# Interface mutations in a minibinder against a Photobacterium leiognathi outer membrane protein

The starting design is a 66-residue minibinder, built from an N-terminal strand and three helices, that sits against strands and loops of an outer membrane beta-barrel domain-containing protein from Photobacterium leiognathi.

Target sequence: MKFLLIIFIALFSLQSKANTTEISLGIGVSNFKNDIEEYRHDSNRAGLVVDFNYYPIKDDLTYGEINFGVGLGFINFGKYKGSLLIEDKLVTDELKESLVTPGLGFSALLATKYEYNDTFLEVSIGTLYWSYNVDIGNDVYNSRGNSAIYSAEIGHVIYDHFSLSLSAHTSKYKKNRSSLYSINLTYYFL

Starting binder sequence: QYYEIKDDDDSAYQVVAEILAGGRTIENLAKAIIVLNIFSDDSEEVKKLLKELFKELAEAMKKKEQ

Predicted starting complex, target first:
């Protein structure tokens, strides 16, 4: 918490020269994968992402512009119901269902965005601070930590200060991979 | 009923051991398998332990049927 606040304050303290600040809201499909075949789970759920990006470094190219910046984000990958499958016919009421919540995640990203005309392509890499919950019966098992997160986005400016885009965010924790594929609306400040 | 698991395999093993110390019942074996599956690395040691726990759960389910 403190570390993210310090980064946020530092980003807004930078002197603005040819800066682009933007906020994005994305909704879409979140995919969860776990490597163990006997663990049956929901694969897709609704998910959302909010990204706040700041691009202080801009270079003009012969065709287009390349921008470098940082982002802070919030991702909700949703909740996934899962259960164990034991042999082909030995599923009993004694087997416990679980609710896996990959959790709410906060991200800090380094981003590169190529723009040509009103079309852009962005790739990002960073860290995701997550909280995994697994509910089984009356028990909750929790872990918190950081994992690498990667994103890619392609979009188009549709009005003066708005763009529409498609993006993918993906992060792996142990044997679990969470990915969010979203349609995004972005507002550009300044 | 909150159990905190640190982001390492030793913490997950400790929680699994605590679950199973309460009895190696069908319920506790299932809990142990799910916890180990979600919170442990994809190491050969973890794969072996999961295989053993799955086998034990299957045996326990067969005995209850009889």
């Amino acid at each position: 918490m403190k570390f993210l606040l310090i980064i946020f304050i530092a980003l807004f303290s930078l002197q603005s020269k040819a800066n682009t600040t933007e906020i994005s809201l994305g909704i879409g499909v979140s995919n969860f994968k776990n490597d163990i075949e006997e663990y049956r789970h929901d694969s897709n759920r609704a998910g959302l992402v909010v990204d706040f990006n700041y691009y202080p470094i801009k270079d003009d190219l012969t065709y287009g512009e390349i921008n470098f910046g940082v982002g802070l984000g919030f991702i909700n990958f949703g909740k996934y119901k899962g259960s164990l499958l034991i042999e082909d016919k030995l599923v009993t009421d004694e087997l416990k269902e679980s609710l896996v919540t990959p959790g709410l995640g906060f991200s800090a990203l380094l981003a590169t965005k190529y723009e040509y005309n009103d079309t852009f392509l962005e790739v990002s890499i960073g860290t995701l601070y997550w909280s995994y919950n697994v509910d089984i019966g009356n028990d909750v098992y929790n872990s918190r930590g950081n994992s690498a997160i990667y994103s890619a986005e392609i979009g188009h400016v549709i009005y003066d200060h708005f763009s529409l885009s498609l993006s993918a965010h993906t992060s792996k924790y142990k044997k679990n991979r969470s990915s969010l594929y979203s349609i995004n609306l972005t507002y550009y400040f300044l | 009923q909150y159990y905190e698991i640190k982001d390492d395999d030793d913490s997950a093993y400790q929680v699994v051991a605590e679950i199973l110390a309460g009895g190696r019942t069908i319920e506790n074996l299932a809990k142990a398998i799910i916890v180990l599956n979600i919170f442990s690395d994809d190491s050969e040691e973890v794969k072996k332990l999961l295989k053993e726990l799955f086998k034990e759960l299957a045996e326990a389910m067969k005995k209850k049927e009889q």

The binder's strand pairs through its backbone with target V140 and N142, and side chains from this strand and the first two helices gather around target Y141. Helix 2 also lies across target L84, V134 and I136, and the following loop meets target K174 and K175. Helix 3 covers target I36 and I86 and forms salt bridges with target E87 and E94.

All structures here are computed models, and the binding outcomes are predicted from them, not measured. Each trial mutates the working design, meaning the best binder so far, and is compared with it.

## Trial 1: E4L/I33Y/N37Y

When E4L/I33Y/N37Y is introduced into the starting design, predicted binding is weakened. Binder L4 rests on target N142, and binder Y33 adds a hydrogen bond to target E38. At position 37, tyrosine gives up the asparagine's hydrogen bond to target N34 and bonds to the backbone of target I36. Elsewhere, binder F54 leaves target I36 and binder K62 loses its salt bridge to target E87. The larger rings may shift the helices, although no single mutation can be blamed. None is kept.

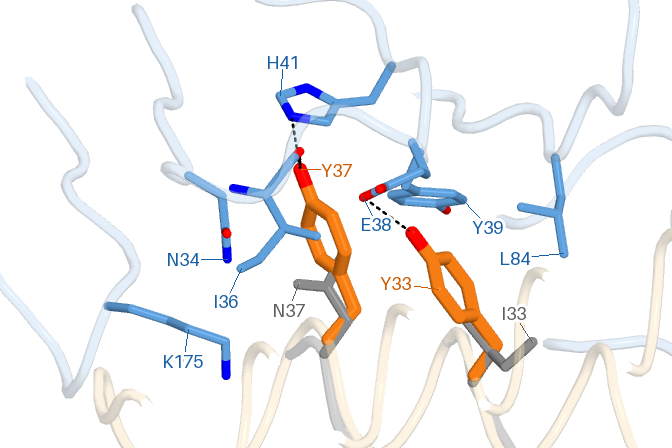
N37Y and I33Y near target N34, I36, E38 and L84, with old side chains in gray, new ones in orange and target residues in blue. Only one of the repeated predictions is pictured each time, with dashes for its possible hydrogen bonds; the text counts only contacts that most of the models share.

## Trial 2: D41F

The modelled complex of the target and the binder bearing D41F is likely no different in strength from that of the working design. Binder D41, in the loop after helix 2, forms a salt bridge with target K174 and a backbone hydrogen bond to target K175. Phenylalanine loses these but lies against target K174, while binder E65 pairs with target K89. The gains may offset the losses, and D41 stays.

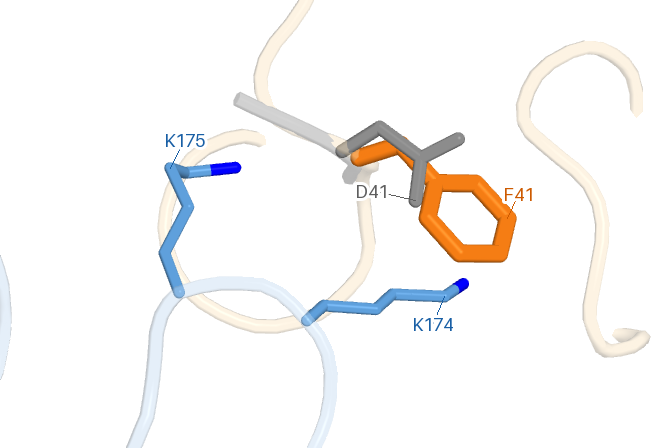
D41F beside target K174 and K175.

## Trial 3: Y2R/Y3T/D7S

With Y2R/Y3T/D7S, the predicted interaction is essentially undisturbed. Binder R2 still touches target V140, and binder T3 loses contact with target D139 but keeps the backbone pairing with target V140 and N142. Binder S7 replaces a salt bridge to target K174 with a backbone hydrogen bond. Strand pairing uses main-chain atoms, which may explain the tolerance. The working design is unchanged.

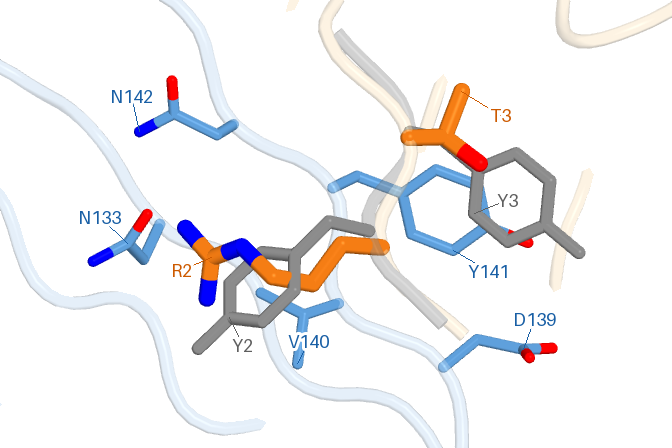
Y3T and Y2R alongside target D139, V140, Y141 and N142.

## Trial 4: D41E

For the binder carrying D41E, the computed association with the target is on par with the working design. Glutamate preserves the backbone hydrogen bond to target K175 but touches target K174 without forming a salt bridge, and binder E65 again pairs with target K89. Together with D41F, this suggests that the salt bridge at position 41 is replaceable. The mutation is not adopted.

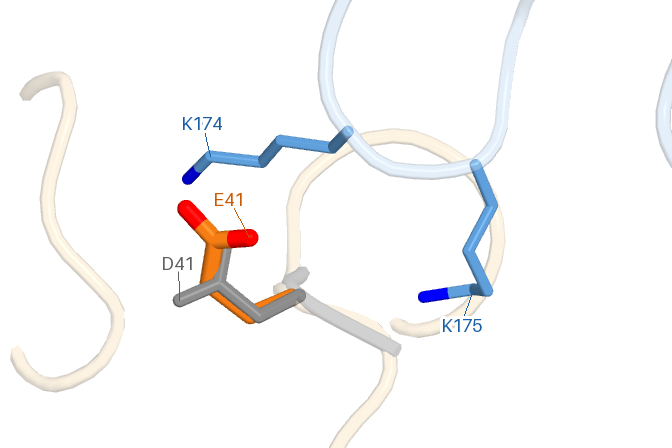
D41E beside target K174 and K175.

## Trial 5: V15M/F39Y/E65D

The V15M/F39Y/E65D variant's affinity for the target is estimated to be higher than that of the working design. Binder Y39, in helix 2, retains the phenylalanine's packing and adds hydrogen bonds to the backbone of target Y132, V134 and Y141. Binder M15 rests on target Y141 as valine did, and binder D65 forms a salt bridge with target K89 where glutamate had no lasting contact.

A hydroxyl that satisfies backbone groups beside an already packed ring is a plausible source of the gain, but its effect is not isolated. All three mutations enter the working design.

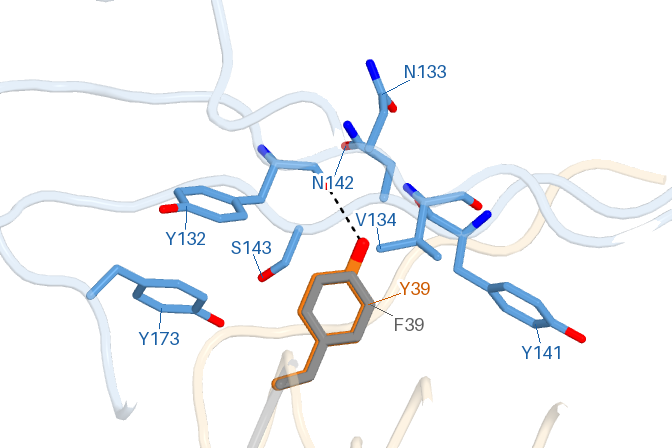
F39Y among target Y132, V134, Y141, S143 and Y173.

## Trial 6: V35M

When V35M is introduced into the working design, predicted binding is greatly weakened. Both valine and methionine at this helix 2 position contact target Y141, and a few contacts even appear elsewhere, so the contacts do not explain the drop. A compact, branched side chain may fit this space with less strain than a long one. Binder V35 is retained.

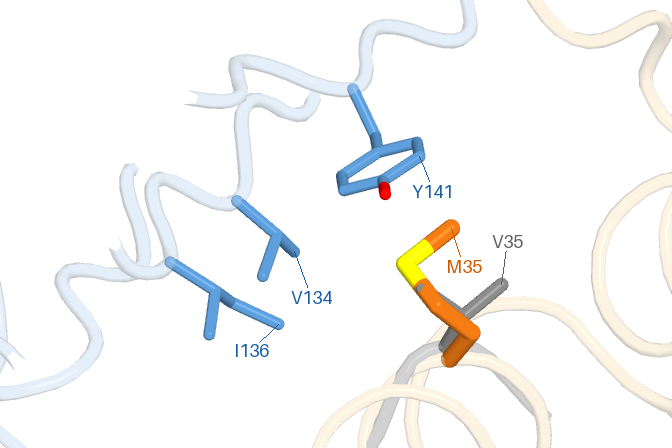
V35M near target V134, I136 and Y141.

## Trial 7: K31L

The modelled complex with the binder bearing K31L is likely much looser than with the working design. Binder K31, in helix 2, lays its aliphatic stem on target I136 and pairs its charge with target D139. Leucine keeps only the nonpolar contact, and backbone hydrogen bonds from binder N37, S40 and D41 to target K175 also disappear. The salt bridge may help seat the whole helix. The lysine stays.

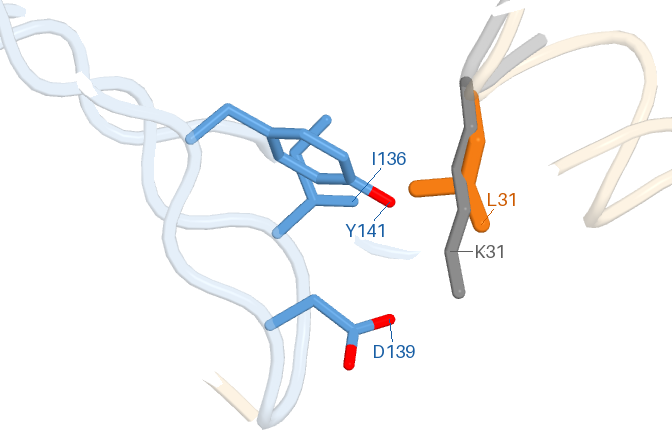
K31L near target I136, D139 and Y141.

## Trial 8: D42N

D42N leaves the predicted interaction undisturbed. Binder loop residue D42 lies close to the like charge of target D35; asparagine hydrogen-bonds to that residue and still touches target K175. The apparent relief brings no net gain, perhaps because binder N37 loses its backbone hydrogen bond to target K175. The mutation is not carried forward.

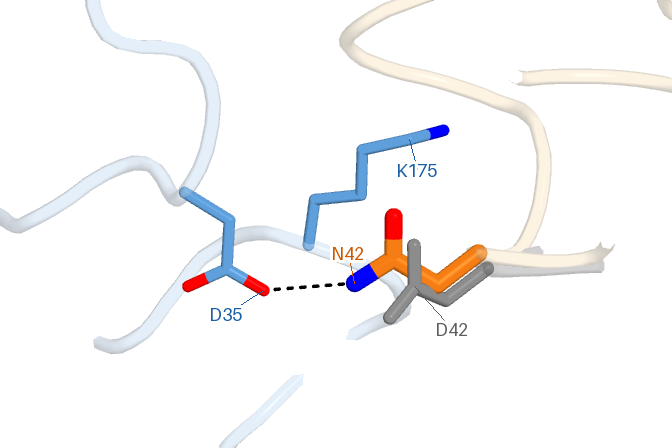
D42N with target D35 and K175.

## Trial 9: S40T

For the binder carrying S40T, the computed association with the target is favored over the working design. At this position just after helix 2, threonine keeps the serine's backbone hydrogen bond to target K175 and also bonds to it through the side chain, although binder D41 loses its own backbone bond to that lysine. Since both residues have a hydroxyl, the advantage may come from threonine's branching steadying the loop. S40T joins the working design.

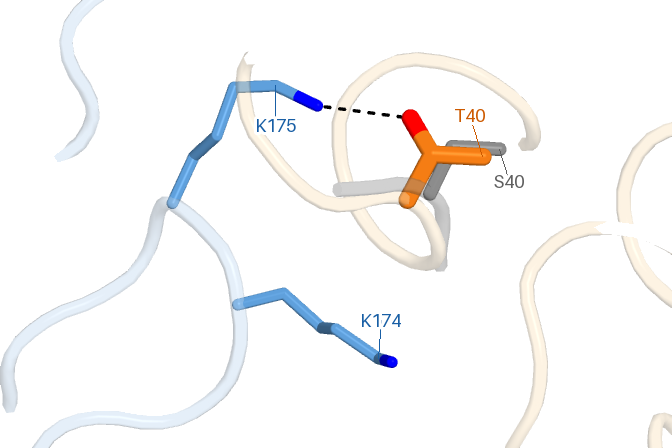
S40T beside target K174 and K175.

## Trial 10: F54I

The F54I variant's affinity is estimated to be close to that of the working design. Binder F54, in helix 3, touches target I36, E38, L84 and I86, whereas isoleucine reaches only target E38. The ring's broader contact therefore seems to contribute little net binding in the model. The working design is unchanged.

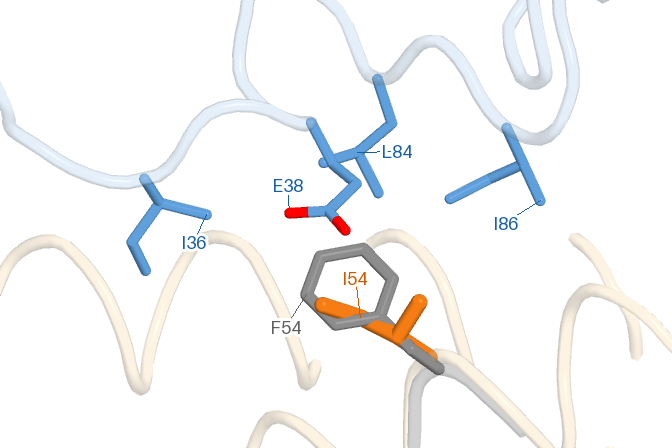
F54I among target I36, E38, L84 and I86.

## Trial 11: A30Y/F54I

When A30Y/F54I is introduced into the working design, predicted binding is improved. Binder A30, in helix 2, touches only target L95. Tyrosine extends that packing to target S83, L84, V91 and I136 and hydrogen-bonds to the backbone of target G82, K96 and S98. Binder I54 contacts target E38 and I86.

Because F54I alone makes little difference, the gain most likely comes from A30Y, whose ring appears to fill a hollow lined with nonpolar side chains and backbone polar groups. Both mutations are carried forward.

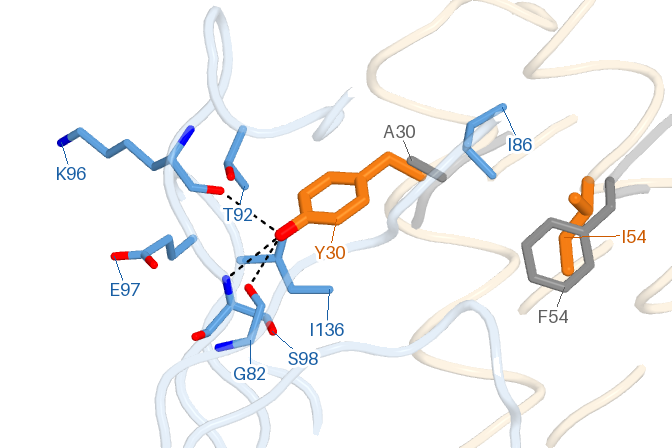
A30Y and F54I with target G82, I86, K96, S98 and I136.

## Trial 12: I38F/T40S/D65E

The modelled complex with the binder bearing I38F/T40S/D65E is likely looser than with the working design. Binder F38, in helix 2, adds packing against target F32, V100 and N176. Binder S40 keeps the hydrogen bonding to target K175, and binder E65 keeps the salt bridge to target K89. However, target K174 loses its salt bridge with binder D9 and its packing with binder D41. The bulkier ring may displace its neighbors, or the loss of threonine may loosen the loop; the effects cannot be separated. The set is discarded.

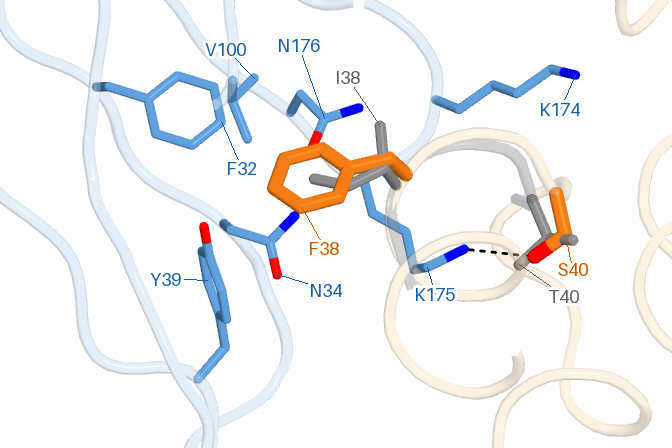
I38F and T40S near target F32, Y39, V100, K175 and N176.

## Trial 13: L36R/N37K

Due to L36R/N37K, the predicted interaction is severely undermined. In helix 2, binder L36 only grazes target K175, and arginine finds no stable partner. Binder K37 lies against target N34 and I36 but lacks the asparagine's hydrogen bonds to target N34 and K175. Those losses, or added positive charge near the target's lysines, could account for the result. Neither mutation is kept.

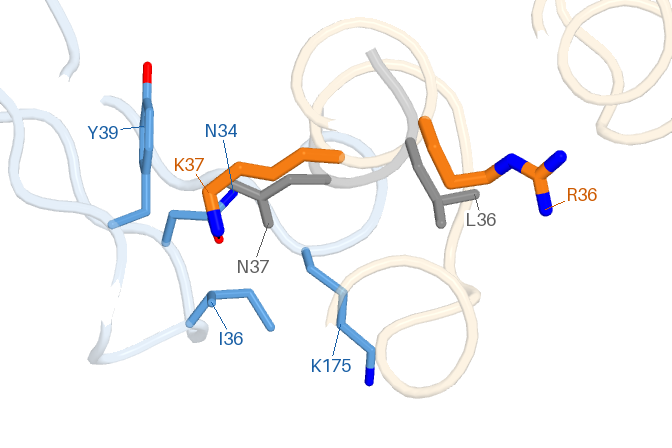
N37K and L36R near target N34, I36, Y39 and K175.

## Trial 14: Y30E/D41R/L50A

For the binder carrying Y30E/D41R/L50A, the computed association is strongly disfavored relative to the working design. Binder E30 hydrogen-bonds to target S83 and the backbone of target L84, but loses the tyrosine's backbone partners and its packing against target L95 and I136. Binder R41 brings a positive charge close to target K174, and binder A50, in helix 3, no longer reaches target I36. Each change is plausibly harmful, and their shares are unknown. All are set aside.

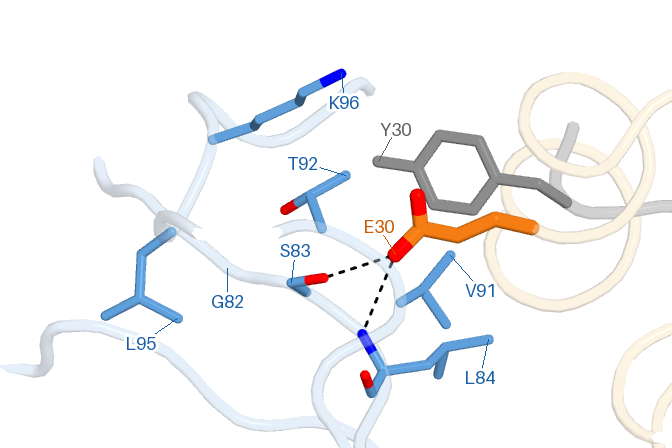
Y30E among target G82, S83, L84, V91 and L95.

## Trial 15: K64Q

The K64Q variant's affinity is estimated to be close to that of the working design. Binder K64 forms a salt bridge with target E94, whereas glutamine makes no persistent contact. An ion pair near the end of helix 3 is probably well solvated, which would make it cheap to lose. The lysine remains.

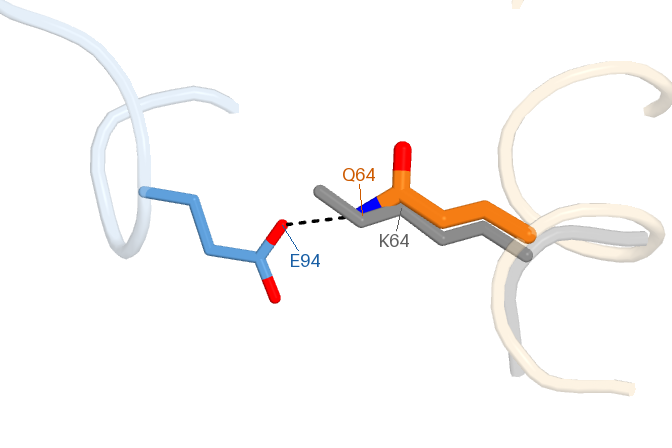
K64Q with target E94.

## Trial 16: M15W/I19M/D65E

When M15W/I19M/D65E is introduced into the working design, predicted binding is sharply weakened. Binder M15 and I19, in helix 1, both rest on target Y141. Methionine at 19 maintains that contact, but tryptophan at 15 loses it. Binder E65 still pairs with target K89, while binder L57 leaves target I86. Tryptophan may be too large for the cluster around target Y141, though the other mutations may contribute. None is adopted.

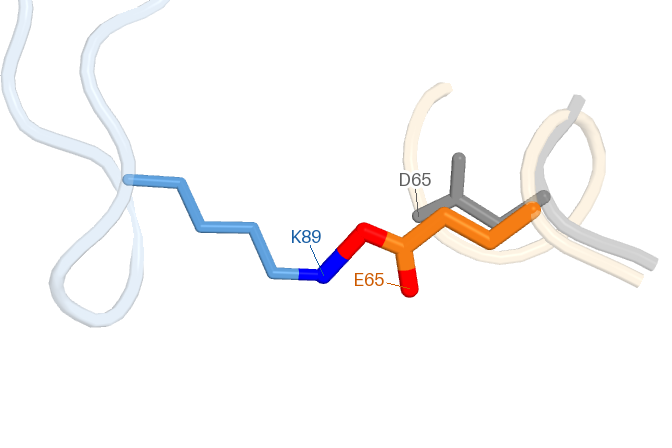
D65E with target K89.

## Trial 17: Y39K

The modelled complex with the binder bearing Y39K is likely far looser than with the working design. Binder Y39 nestles among target Y132, V134, Y141, N142, S143 and Y173, bonding to the backbone of target Y132 and Y141. Lysine merely brushes target S143 and K174. A flexible, charged side chain appears unable to replace the ring in this largely aromatic pocket, and the tyrosine stays.

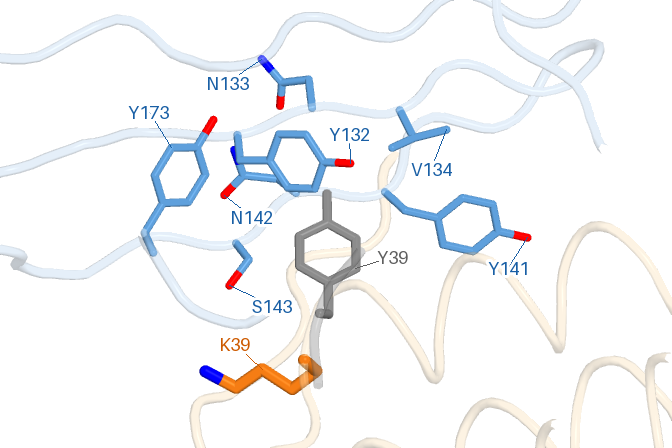
Y39K with target Y132, V134, Y141, S143 and Y173.

## Trial 18: I5W

Due to I5W, the predicted interaction is undermined. In the binder's strand, tryptophan preserves the isoleucine's backbone hydrogen bonds and contact with target Y141, adds packing against target N142 and S143, and gains a hydrogen bond to the latter. Meanwhile, binder Y39 loses contact with target N142 and binder L57 with target I86. The contacts give no clear explanation, although the large ring may crowd its neighbors. Binder I5 is retained.

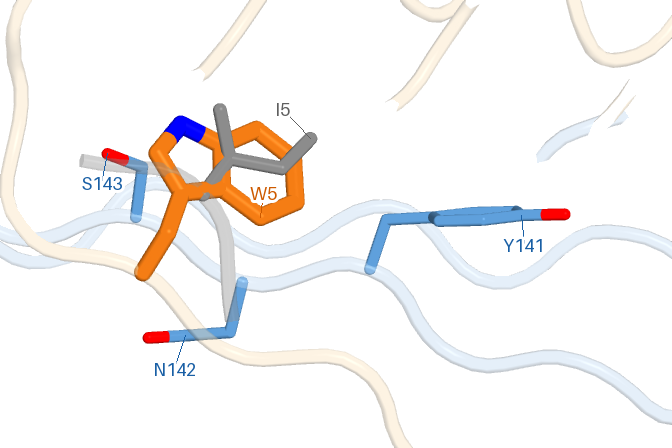
I5W alongside target Y141, N142 and S143.

## The final design

The best design is the one from trial 11, which carries V15M/A30Y/F39Y/S40T/F54I/E65D. It is predicted to bind far better than the starting design, and its interface is modelled with confidence.

Final binder sequence: QYYEIKDDDDSAYQMVAEILAGGRTIENLYKAIIVLNIYTDDSEEVKKLLKELIKELAEAMKKKDQ

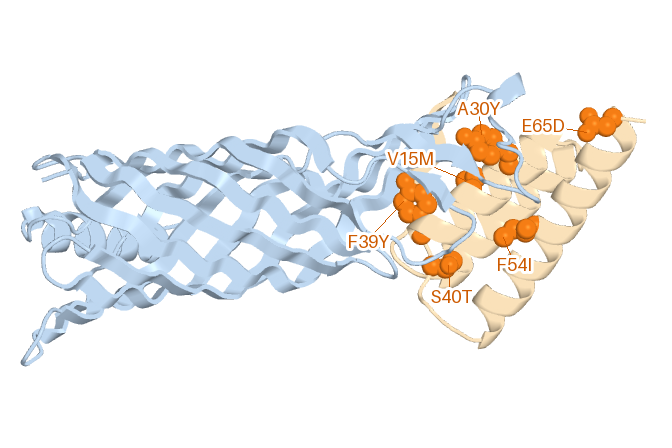
The whole final complex, with the target in pale blue, the binder in pale orange and the side chains that differ from the start as orange spheres.

## What the target wants from a binder

The predictions favor a binder that pairs its strand with target V140 and N142 and anchors helix 2 with tyrosines at positions 30 and 39, each combining ring packing with hydrogen bonds to the target backbone. Between them, they favor lysine at binder position 31 to meet target D139 and a compact valine at 35 against target Y141. Medium-sized aliphatic residues at binder positions 5, 15 and 19 complete that cluster, while asparagine at 37 and threonine at 40 supply hydrogen bonds to target K175.

Binder positions 2, 3, 7, 42, 54 and 64 tolerate the substitutions tried, and position 41 accepts phenylalanine or glutamate. The predictions disfavor methionine at 35, tryptophan at 5, and loss of the charge at 31 or the ring at 39. Less certainly, since the evidence comes from combined mutations, they disfavor large rings at 15, 33, 37 and 38, glutamate at 30, and positive charge at 36, 37 or 41, near target K174 and K175. Added bulk appears to help where it fills vacant space and meets polar partners, and is best avoided where a smaller side chain already fits.